The target is a cytochrome c biogenesis protein, annotated as its transmembrane region, although the sequence used here may represent a single domain. The binding site lies across a set of β-strands and the neighboring loops, combining small nonpolar side chains with several acidic ones.

Target sequence: MKKYIFLLLVFIGLGAQAQIHEPVKWSASIEKISNTEAYLVATATIEKGWHLYSQDVPDGGPVATSFEFDTSSKKFKLIGETEEGEGHVVDDKIFEMKIKYFDNKAVFKQKIKFPPNLKIKITGGVAFMVCDDANCLPPTTEELEFSL

The binder is a nanobody, with this starting sequence: EVQLVESGGRLVRTGGSLRLSCAASGYTFGPYVMGWFRQAPGKEREVVAAITSLFGTTWYADSVKGRFTISRDNAKNTVYLQMNSLKPEDTAVYYCARSRRSTDDYTGTEDYLYWGQGTQVTVSS

Modelled complex:
Amino acid sequence: MKKYIFLLLVFIGLGAQAQIHEPVKWSASIEKISNTEAYLVATATIEKGWHLYSQDVPDGGPVATSFEFDTSSKKFKLIGETEEGEGHVVDDKIFEMKIKYFDNKAVFKQKIKFPPNLKIKITGGVAFMVCDDANCLPPTTEELEFSL
Amino acid sequence: EVQLVESGGRLVRTGGSLRLSCAASGYTFGPYVMGWFRQAPGKEREVVAAITSLFGTTWYADSVKGRFTISRDNAKNTVYLQMNSLKPEDTAVYYCARSRRSTDDYTGTEDYLYWGQGTQVTVSS
């Protein structure tokens, strides 16, 4: 008999009932520039007291925010890197380095180019880490959906 | 410190198969693109295959499409390259690499910040 099968079923059941603190809520939108260009806009709403980190974080620091966009349809192209706002640069006490982070709200924009009149759903994802002044949650991911 | 350790390279005959592994240490496998590159004697290092973190989207060089398969196991912090129907021109040192943050530019060495030491694959006639 395979012990691992029984253990797996128990863990799956317990995991489904756990409550998870999620101090960041993500939303997705489109900011059209023209009939052939737009921004995919990911917006983080950040609970008071929590920090979301920049895409540019030194090695040894928190897990940087990063995005992946599903381009498998081949109907649009990513132009440049995902842009972010100015944020706050601080001497971070937890990681003991200068780190850029956001509080309250963070807006990330990815420029795309596509044929005129394209109507498509674009799936994206964000990997990120959040901390308050003393503790960090494990890095996690969120799916995003953009309607062009 | 991030370290990447390749394994599995060896001598195989033309038409044979081989699986390479790349174990990561010192970080989680997070949102990074992982790539396999190769360098034959006297040649530039070239991309062979790449795989994204979230969606597992793959990219392959034309010379290996249909013969090689990249995969990743995030729980083991490991990326694999399954190499089938091997040819003498596949002979090279194979390197595992980790990108800067997730992007759709999988092919340039300049986008990869961490590199393994390499594993030798030799395909005999």
């Amino acid at each position: 008999m395979k012990k691992y099968i029984f253990l797996l079923l128990v863990f799956i059941g317990l995991g489904a009932q756990a409550q998870i603190h999620e101090p960041v809520k993500w939303s997705a939108s489109i900011e059209k520039i023209s009939n052939t260009e737009a921004y995919l806009v990911a917006t983080a709403t950040i609970e008071k007291g929590w920090h979301l980190y920049s895409q540019d974080v030194p090695d040894g620091g928190p897990v940087a925010t990063s995005f992946e966009f599903d381009t498998s349809s081949k109907k649009f192209k990513l132009i440049g890197e995902t842009e972010e706002g100015e944020g706050h640069v601080v001497d971070d006490k937890i990681f003991e380095m200068k780190i850029k982070y956001f509080d309250n709200k963070a807006v990330f924009k990815q420029k795309i180019k596509f044929p005129p009149n394209l109507k498509i759903k674009i799936t994206g994802g964000v990997a990120f880490m959040v901390c308050d002044d003393a503790n960090c949650l494990p890095p996690t991911t969120e799916e995003l959906e953009f309607s062009l | 410190e991030v370290q990447l350790v390749e394994s599995g390279g060896r001598l195989v005959r033309t038409g044979g198969s081989l699986r390479l592994s790349c174990a990561a240490s010192g970080y989680t496998f997070g949102p990074y693109v992982m790539g396999w590159f190769r360098q034959a004697p006297g040649k530039e290092r070239e991309v062979v295959a790449a795989i994204t973190s979230l969606f597992g989207t793959t990219w392959y060089a034309d010379s290996v499409k249909g013969r090689f398969t990249i995969s990743r196991d995030n729980a083991k912090n490991t990326v694999y390259l399954q190499m089938n129907s091997l040819k003498p021109e596949d002979t090279a040192v194979y390197y595992c690499a980790r990108s800067r943050r997730s992007t759709d530019d999988y092919t340039g060495t300049e986008d990869y910040l961490y590199w393994g030491q390499g594993t030798q694959v030799t395909v005999s006639s």

Each chain is numbered sequentially, without an antibody numbering scheme. All structures and outcomes below are computed predictions, and none has been measured in an assay.

Initially, binder P31 in CDR1 rests on target S66 and A127. In CDR2, T52, L54 and F55 gather around target E68, and in CDR3, R101 forms a salt bridge with target D56. Each trial makes substitutions in the best binder so far, called the baseline.

## Trial 1: P31E/L54Y

P31E/L54Y ranks far worse than the starting design. Binder P31 originally lies against target S66 and A127, and L54 against target E68 and G125. The variant cannot be placed reliably, so neither the added charge nor the larger ring can be singled out as the cause.

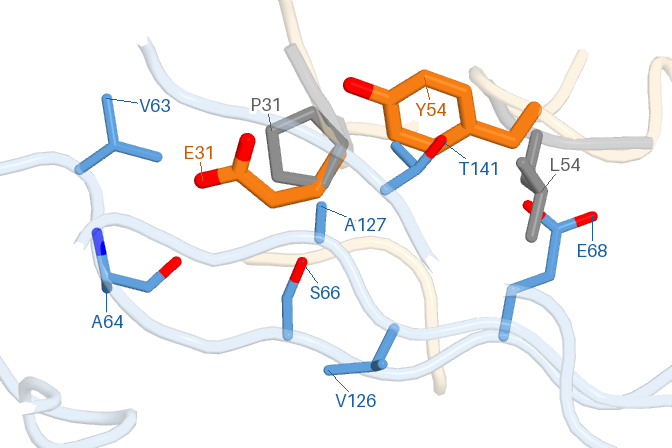
P31E/L54Y laid onto the earlier pose near target S66, E68 and A127, with old side chains gray, new ones orange and target residues blue. Here and below, any dashes link polar atoms that lie close in one sampled model; the description keeps to bonds found in a majority of the models.

## Trial 2: R101K

R101K leaves predicted affinity essentially unchanged and is not kept. The arginine contacts target Q55 and pairs with D56, whereas lysine only grazes target E81. The salt bridge appears dispensable in this baseline.

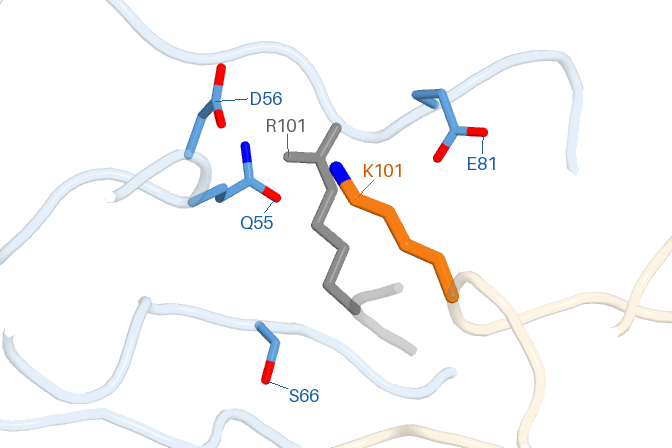
R101K with target Q55, D56 and E81.

## Trial 3: T57I

The calculation strongly favors T57I, which becomes the baseline. In CDR2, threonine scarcely reaches target E68, while isoleucine settles against target S72. Binder F29 also gains contact with target A127, and binder P31 with target E68. The larger, nonpolar side chain may help seat CDR1 as well as its own loop.

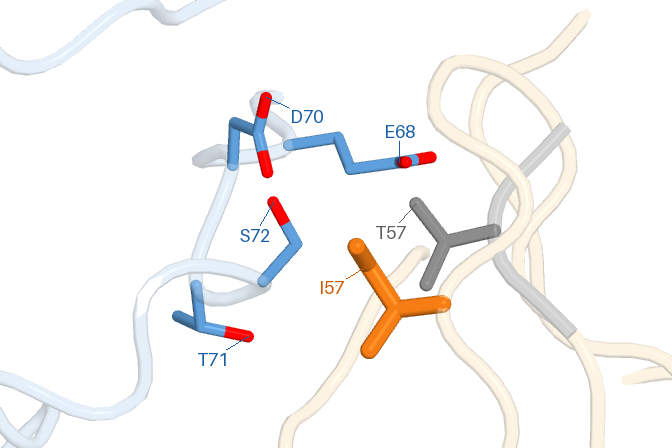
T57I with target E68, D70, T71 and S72.

## Trial 4: S53K

S53K ranks level with the baseline and is set aside. The backbone hydrogen bond from this CDR2 position to target E68 gives way to a glancing contact, and binder T52 stops packing against E68. Placing a positive charge near this glutamate produces no salt bridge.

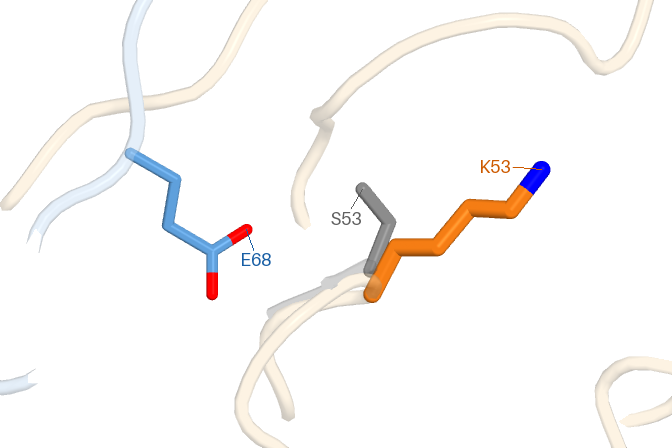
S53K with target E68.

## Trial 5: S102R

Predicted affinity decreases sharply with S102R. The CDR3 arginine keeps serine's contact with target E68 and adds F67, but binder P31 loses its contact with E68. Crowding is a possible cause, although the contacts alone do not explain so large a penalty.

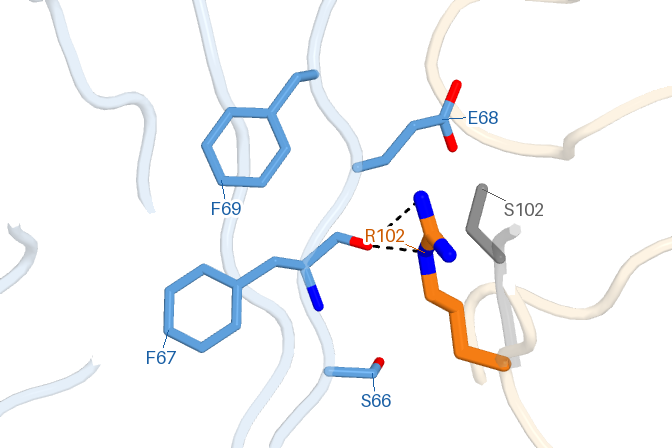
S102R with target S66, F67, E68 and F69.

## Trial 6: F29D

F29D is computed to be unfavorable. The CDR1 phenylalanine covers a largely nonpolar patch of target V63, A127, P139 and T140, whereas aspartate finds no stable partner. The binder shifts, loosening contacts at its P31 and L54. A new salt bridge from binder D62 to target K74 apparently cannot make up for the lost packing.

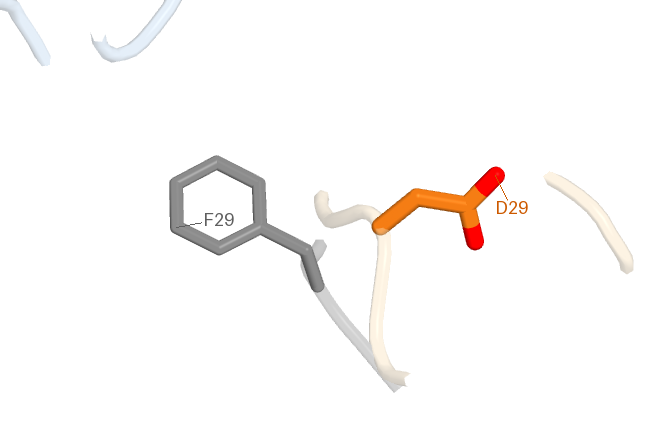
F29D, with the old binder laid onto the new pose and no target residue near enough to draw.

## Trial 7: R101K

R101K, now alongside I57, ranks worse. Lysine exchanges arginine's salt bridge to target D56 for one to target E81. The same substitution is neutral in trial 2, so even a change that conserves charge can depend on the rest of the binder.

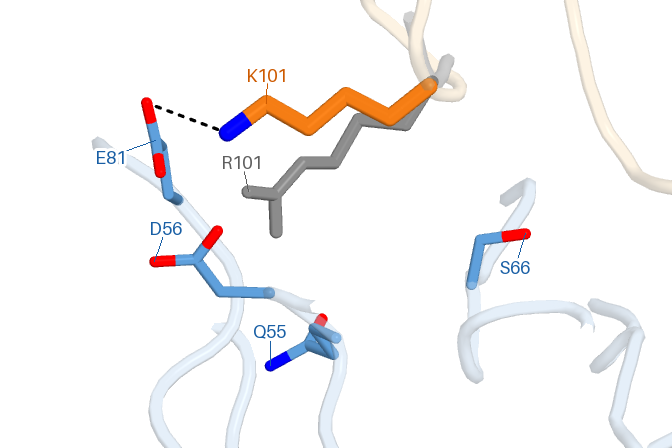
R101K with target Q55, D56, S66 and E81.

## Trial 8: Y27W/T52R

By the model, Y27W/T52R is much less likely to bind. In the baseline, Y27 of CDR1 touches target V63, and T52 of CDR2 packs against and hydrogen-bonds to target E68. Either bulkier replacement might fit poorly, but no dependable pose emerges to show how.

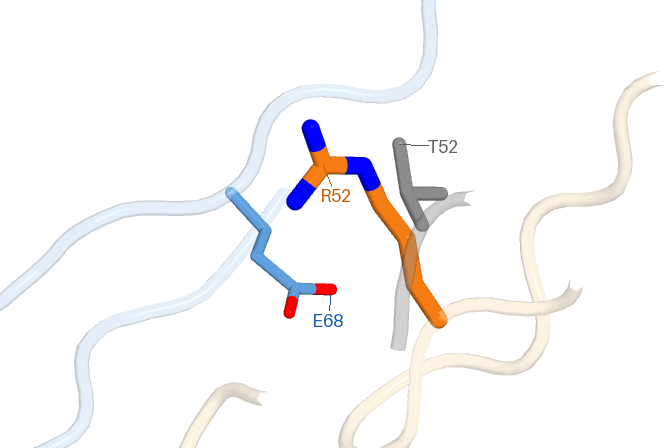
T52R with target E68.

## Trial 9: F29Q

The calculation disfavors F29Q. Glutamine leaves the nonpolar patch and merely brushes target D59. The pose shifts again, with the same losses at binder P31 and L54 as in trial 6. Since glutamine is uncharged, lost hydrophobic packing explains both results better than charge repulsion does.

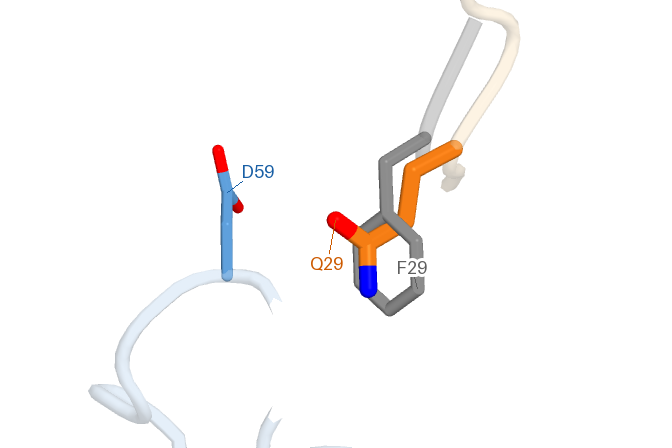
F29Q near target D59, with the old binder laid onto the new pose.

## Trial 10: P31Y/T103I

Predicted affinity increases greatly with P31Y/T103I, and both substitutions join T57I in the baseline. Tyrosine keeps proline's contacts with target S66, F67, E68 and A127, and extends to G125, V126 and T141. It also forms a backbone hydrogen bond to target S66, plausibly through the amide hydrogen that proline lacks.

Elsewhere, binder Y32, I57 and R101 gain packing while T52 and L54 lose some. Position 103 in CDR3 makes no lasting target contact before or after. The contacts thus point toward Y31, but neither substitution is tested alone.

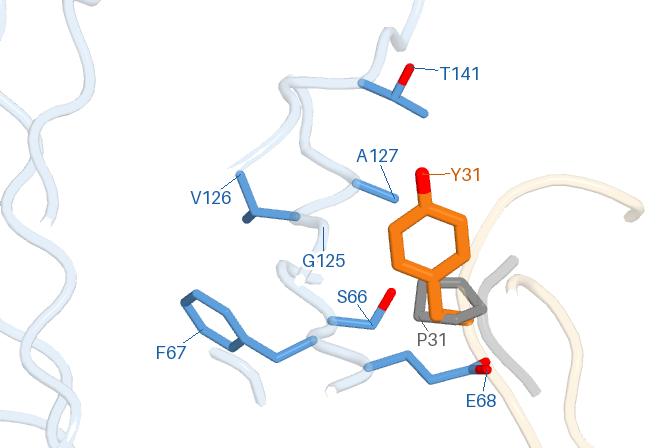
P31Y with target S66 to E68, G125 to A127, and T141.

## Trial 11: F55N/R101K

F55N/R101K ranks far below the new baseline. Binder F55 spreads over target E68, F69, D70, T123 and G124, whereas asparagine offers only a hydrogen bond to E68. Neighboring S53 and L54 in the binder lose their backbone bonds to that residue. Lysine retains target E81 but gives up Q55, D56 and T82, so both changes may contribute.

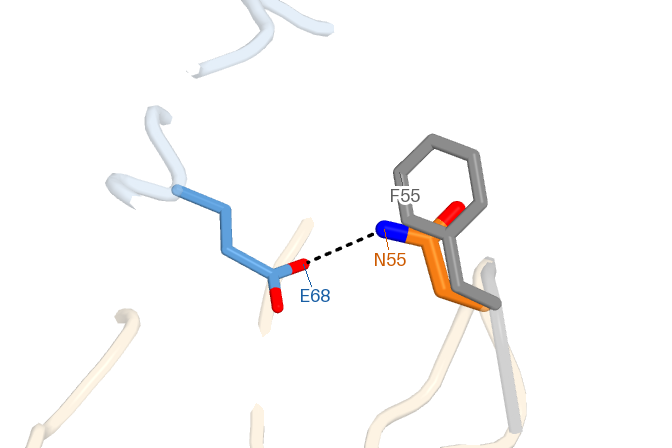
F55N near target E68, with the old binder laid onto the new pose.

## Trial 12: F55Y

F55Y is computed to be neutral and is not carried forward. Tyrosine preserves the ring's packing and adds a hydrogen bond to the backbone of target G124. Any benefit may be offset at target E81, which loses packing with binder R101 and lies near the like charge of binder D111.

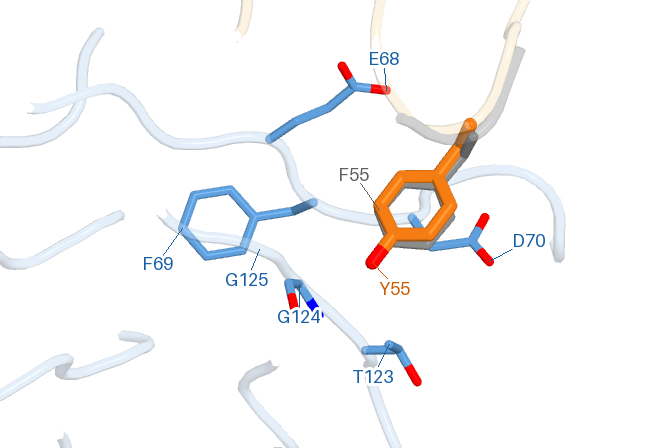
F55Y with target E68, F69, D70, T123 and G124.

## Trial 13: S53G/R101Q

S53G/R101Q makes binding less likely, by the model. Glycine keeps the backbone hydrogen bond to target E68. Glutamine loses arginine's salt bridges to target D56 and E81 and its hydrogen bond to the T82 backbone. Those losses may matter, but so may the flexibility glycine adds to CDR2.

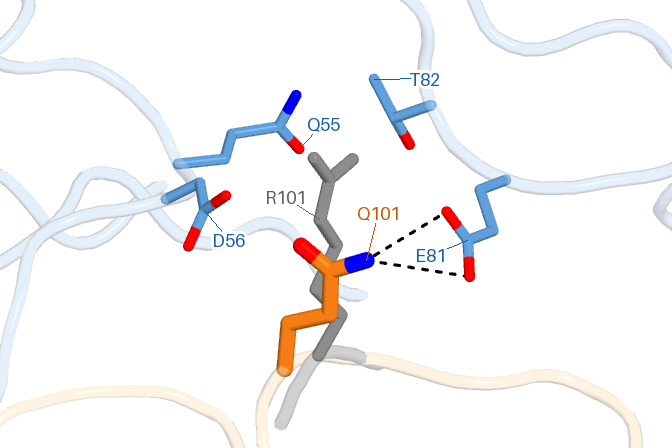
R101Q with target Q55, D56, E81 and T82.

## Trial 14: F55Y/R101N

F55Y/R101N ranks about the same, and the baseline stands. Asparagine makes only faint contact with target E81, while tyrosine again bonds to target G124 and binder S53 gains a hydrogen bond to target E68. These gains may compensate, but in any case the salt bridges from position 101 are not always required.

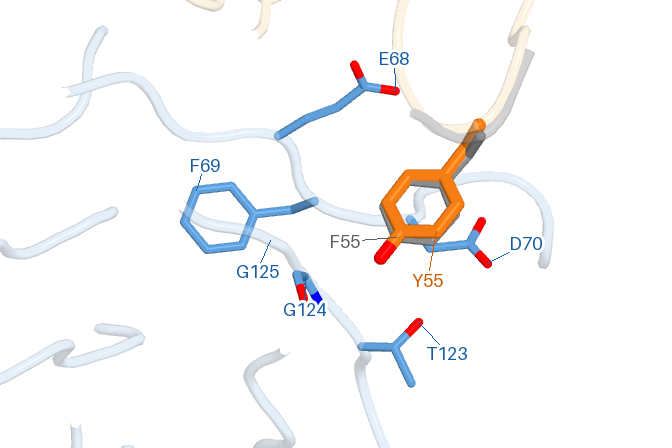
F55Y with target E68 to D70 and T123 to G125.

## Trial 15: T52S

The calculation is indifferent to T52S, so threonine stays. Serine maintains the hydrogen bond to target E68, which suggests that the hydroxyl suffices and threonine's methyl group adds little.

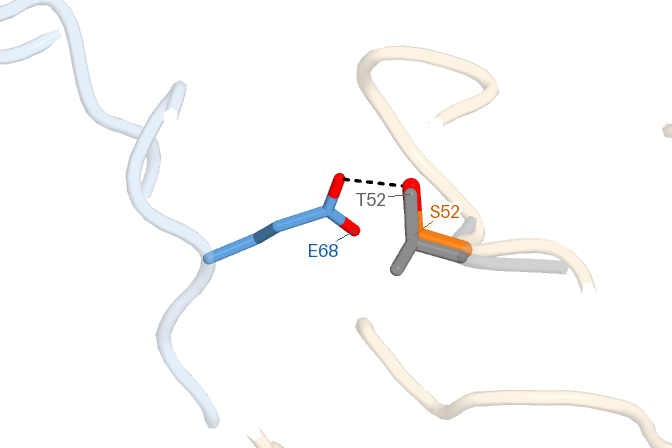
T52S with target E68.

## Trial 16: F55R

F55R is computed to be highly unfavorable. Arginine only skims target E68, D70 and T123, losing the ring's packing and the backbone hydrogen bond to E68. Binder I57 also parts from target T71. Despite the acidic neighbors, no salt bridge forms in return.

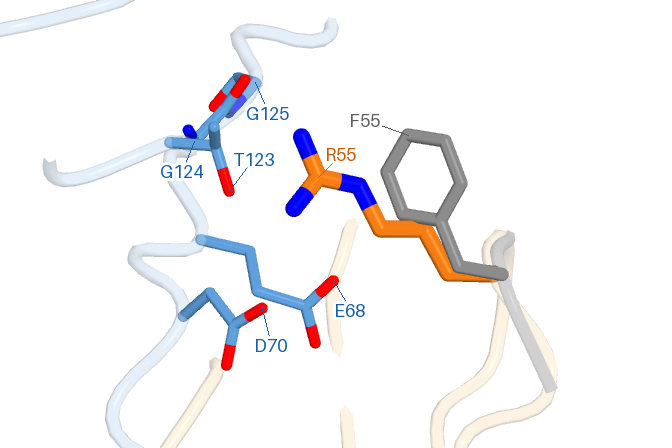
F55R near target E68, D70 and T123, with the old binder laid onto the new pose.

## Trial 17: F29I

Predicted affinity holds steady with F29I, which is not adopted. Isoleucine touches only P139 of the target patch that phenylalanine covers, while binder S53 and D104 gain hydrogen bonds elsewhere. Compared with aspartate and glutamine on the earlier baseline, this suggests that nonpolar character matters more than an aromatic ring.

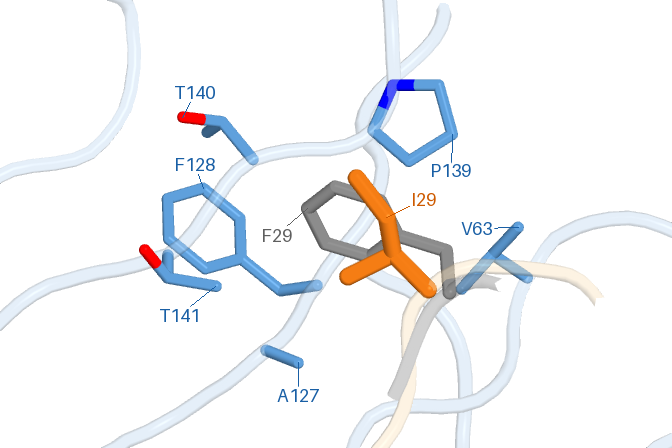
F29I with target V63, A127, P139, T140 and T141.

## Trial 18: Y31L/F55K

Y31L/F55K ranks on a par with the baseline and does not replace it. Leucine reproduces tyrosine's contacts, including the backbone hydrogen bond to target S66. Lysine loses the ring's packing but keeps the backbone bond to target E68, unlike arginine or asparagine at this position. That bond may explain the tolerance, as may new contacts from binder Y27 to target G61 and P62.

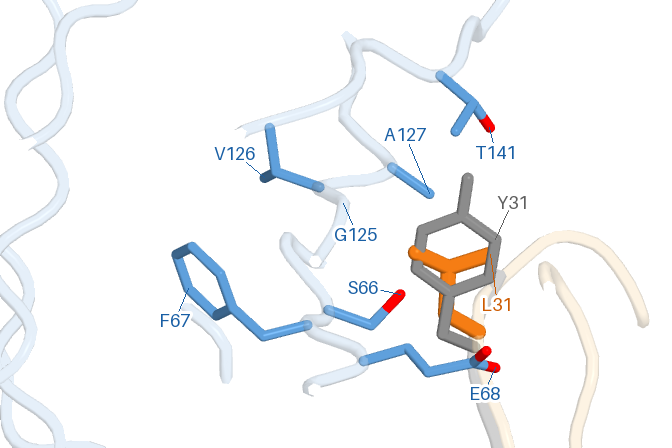
Y31L with target S66 to E68, G125 to A127, and T141.

## What the target wants

The best design is T57I/P31Y/T103I from trial 10, which ranks far better than the start and has a confidently predicted interface.

Final sequence: EVQLVESGGRLVRTGGSLRLSCAASGYTFGYYVMGWFRQAPGKEREVVAAITSLFGITWYADSVKGRFTISRDNAKNTVYLQMNSLKPEDTAVYYCARSRRSIDDYTGTEDYLYWGQGTQVTVSS

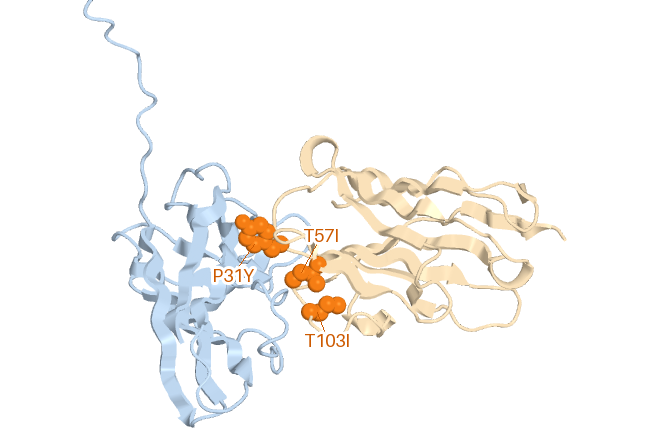
The final complex, with the target pale blue, the binder pale orange and the side chains from P31Y, T57I and T103I as orange spheres.

The predictions favor a binder that hydrogen-bonds along the target's S66 to F69 strand and packs across the surface beside it. In CDR1, position 29 suits a hydrophobic side chain, and charged or polar replacements are best avoided. At position 31, tyrosine or leucine spans the strands and bonds through its backbone, although each is tested only with another substitution.

In CDR2, the predictions favor isoleucine at 57, a small hydroxyl side chain at 52, and backbone bonds to target E68, particularly from 55. Phenylalanine and tyrosine serve equally at 55, whereas variants that lose its backbone bond rank far worse.

In CDR3, binder R100 and R101 meet target D56 and E81. Arginine is the safest choice at 101, though some variants tolerate its loss, and serine is preferable to arginine at 102. The acidic site is no general invitation to add positive charge: no variant with a new lysine or arginine near target E68 improves predicted affinity, and those with arginine reduce it greatly.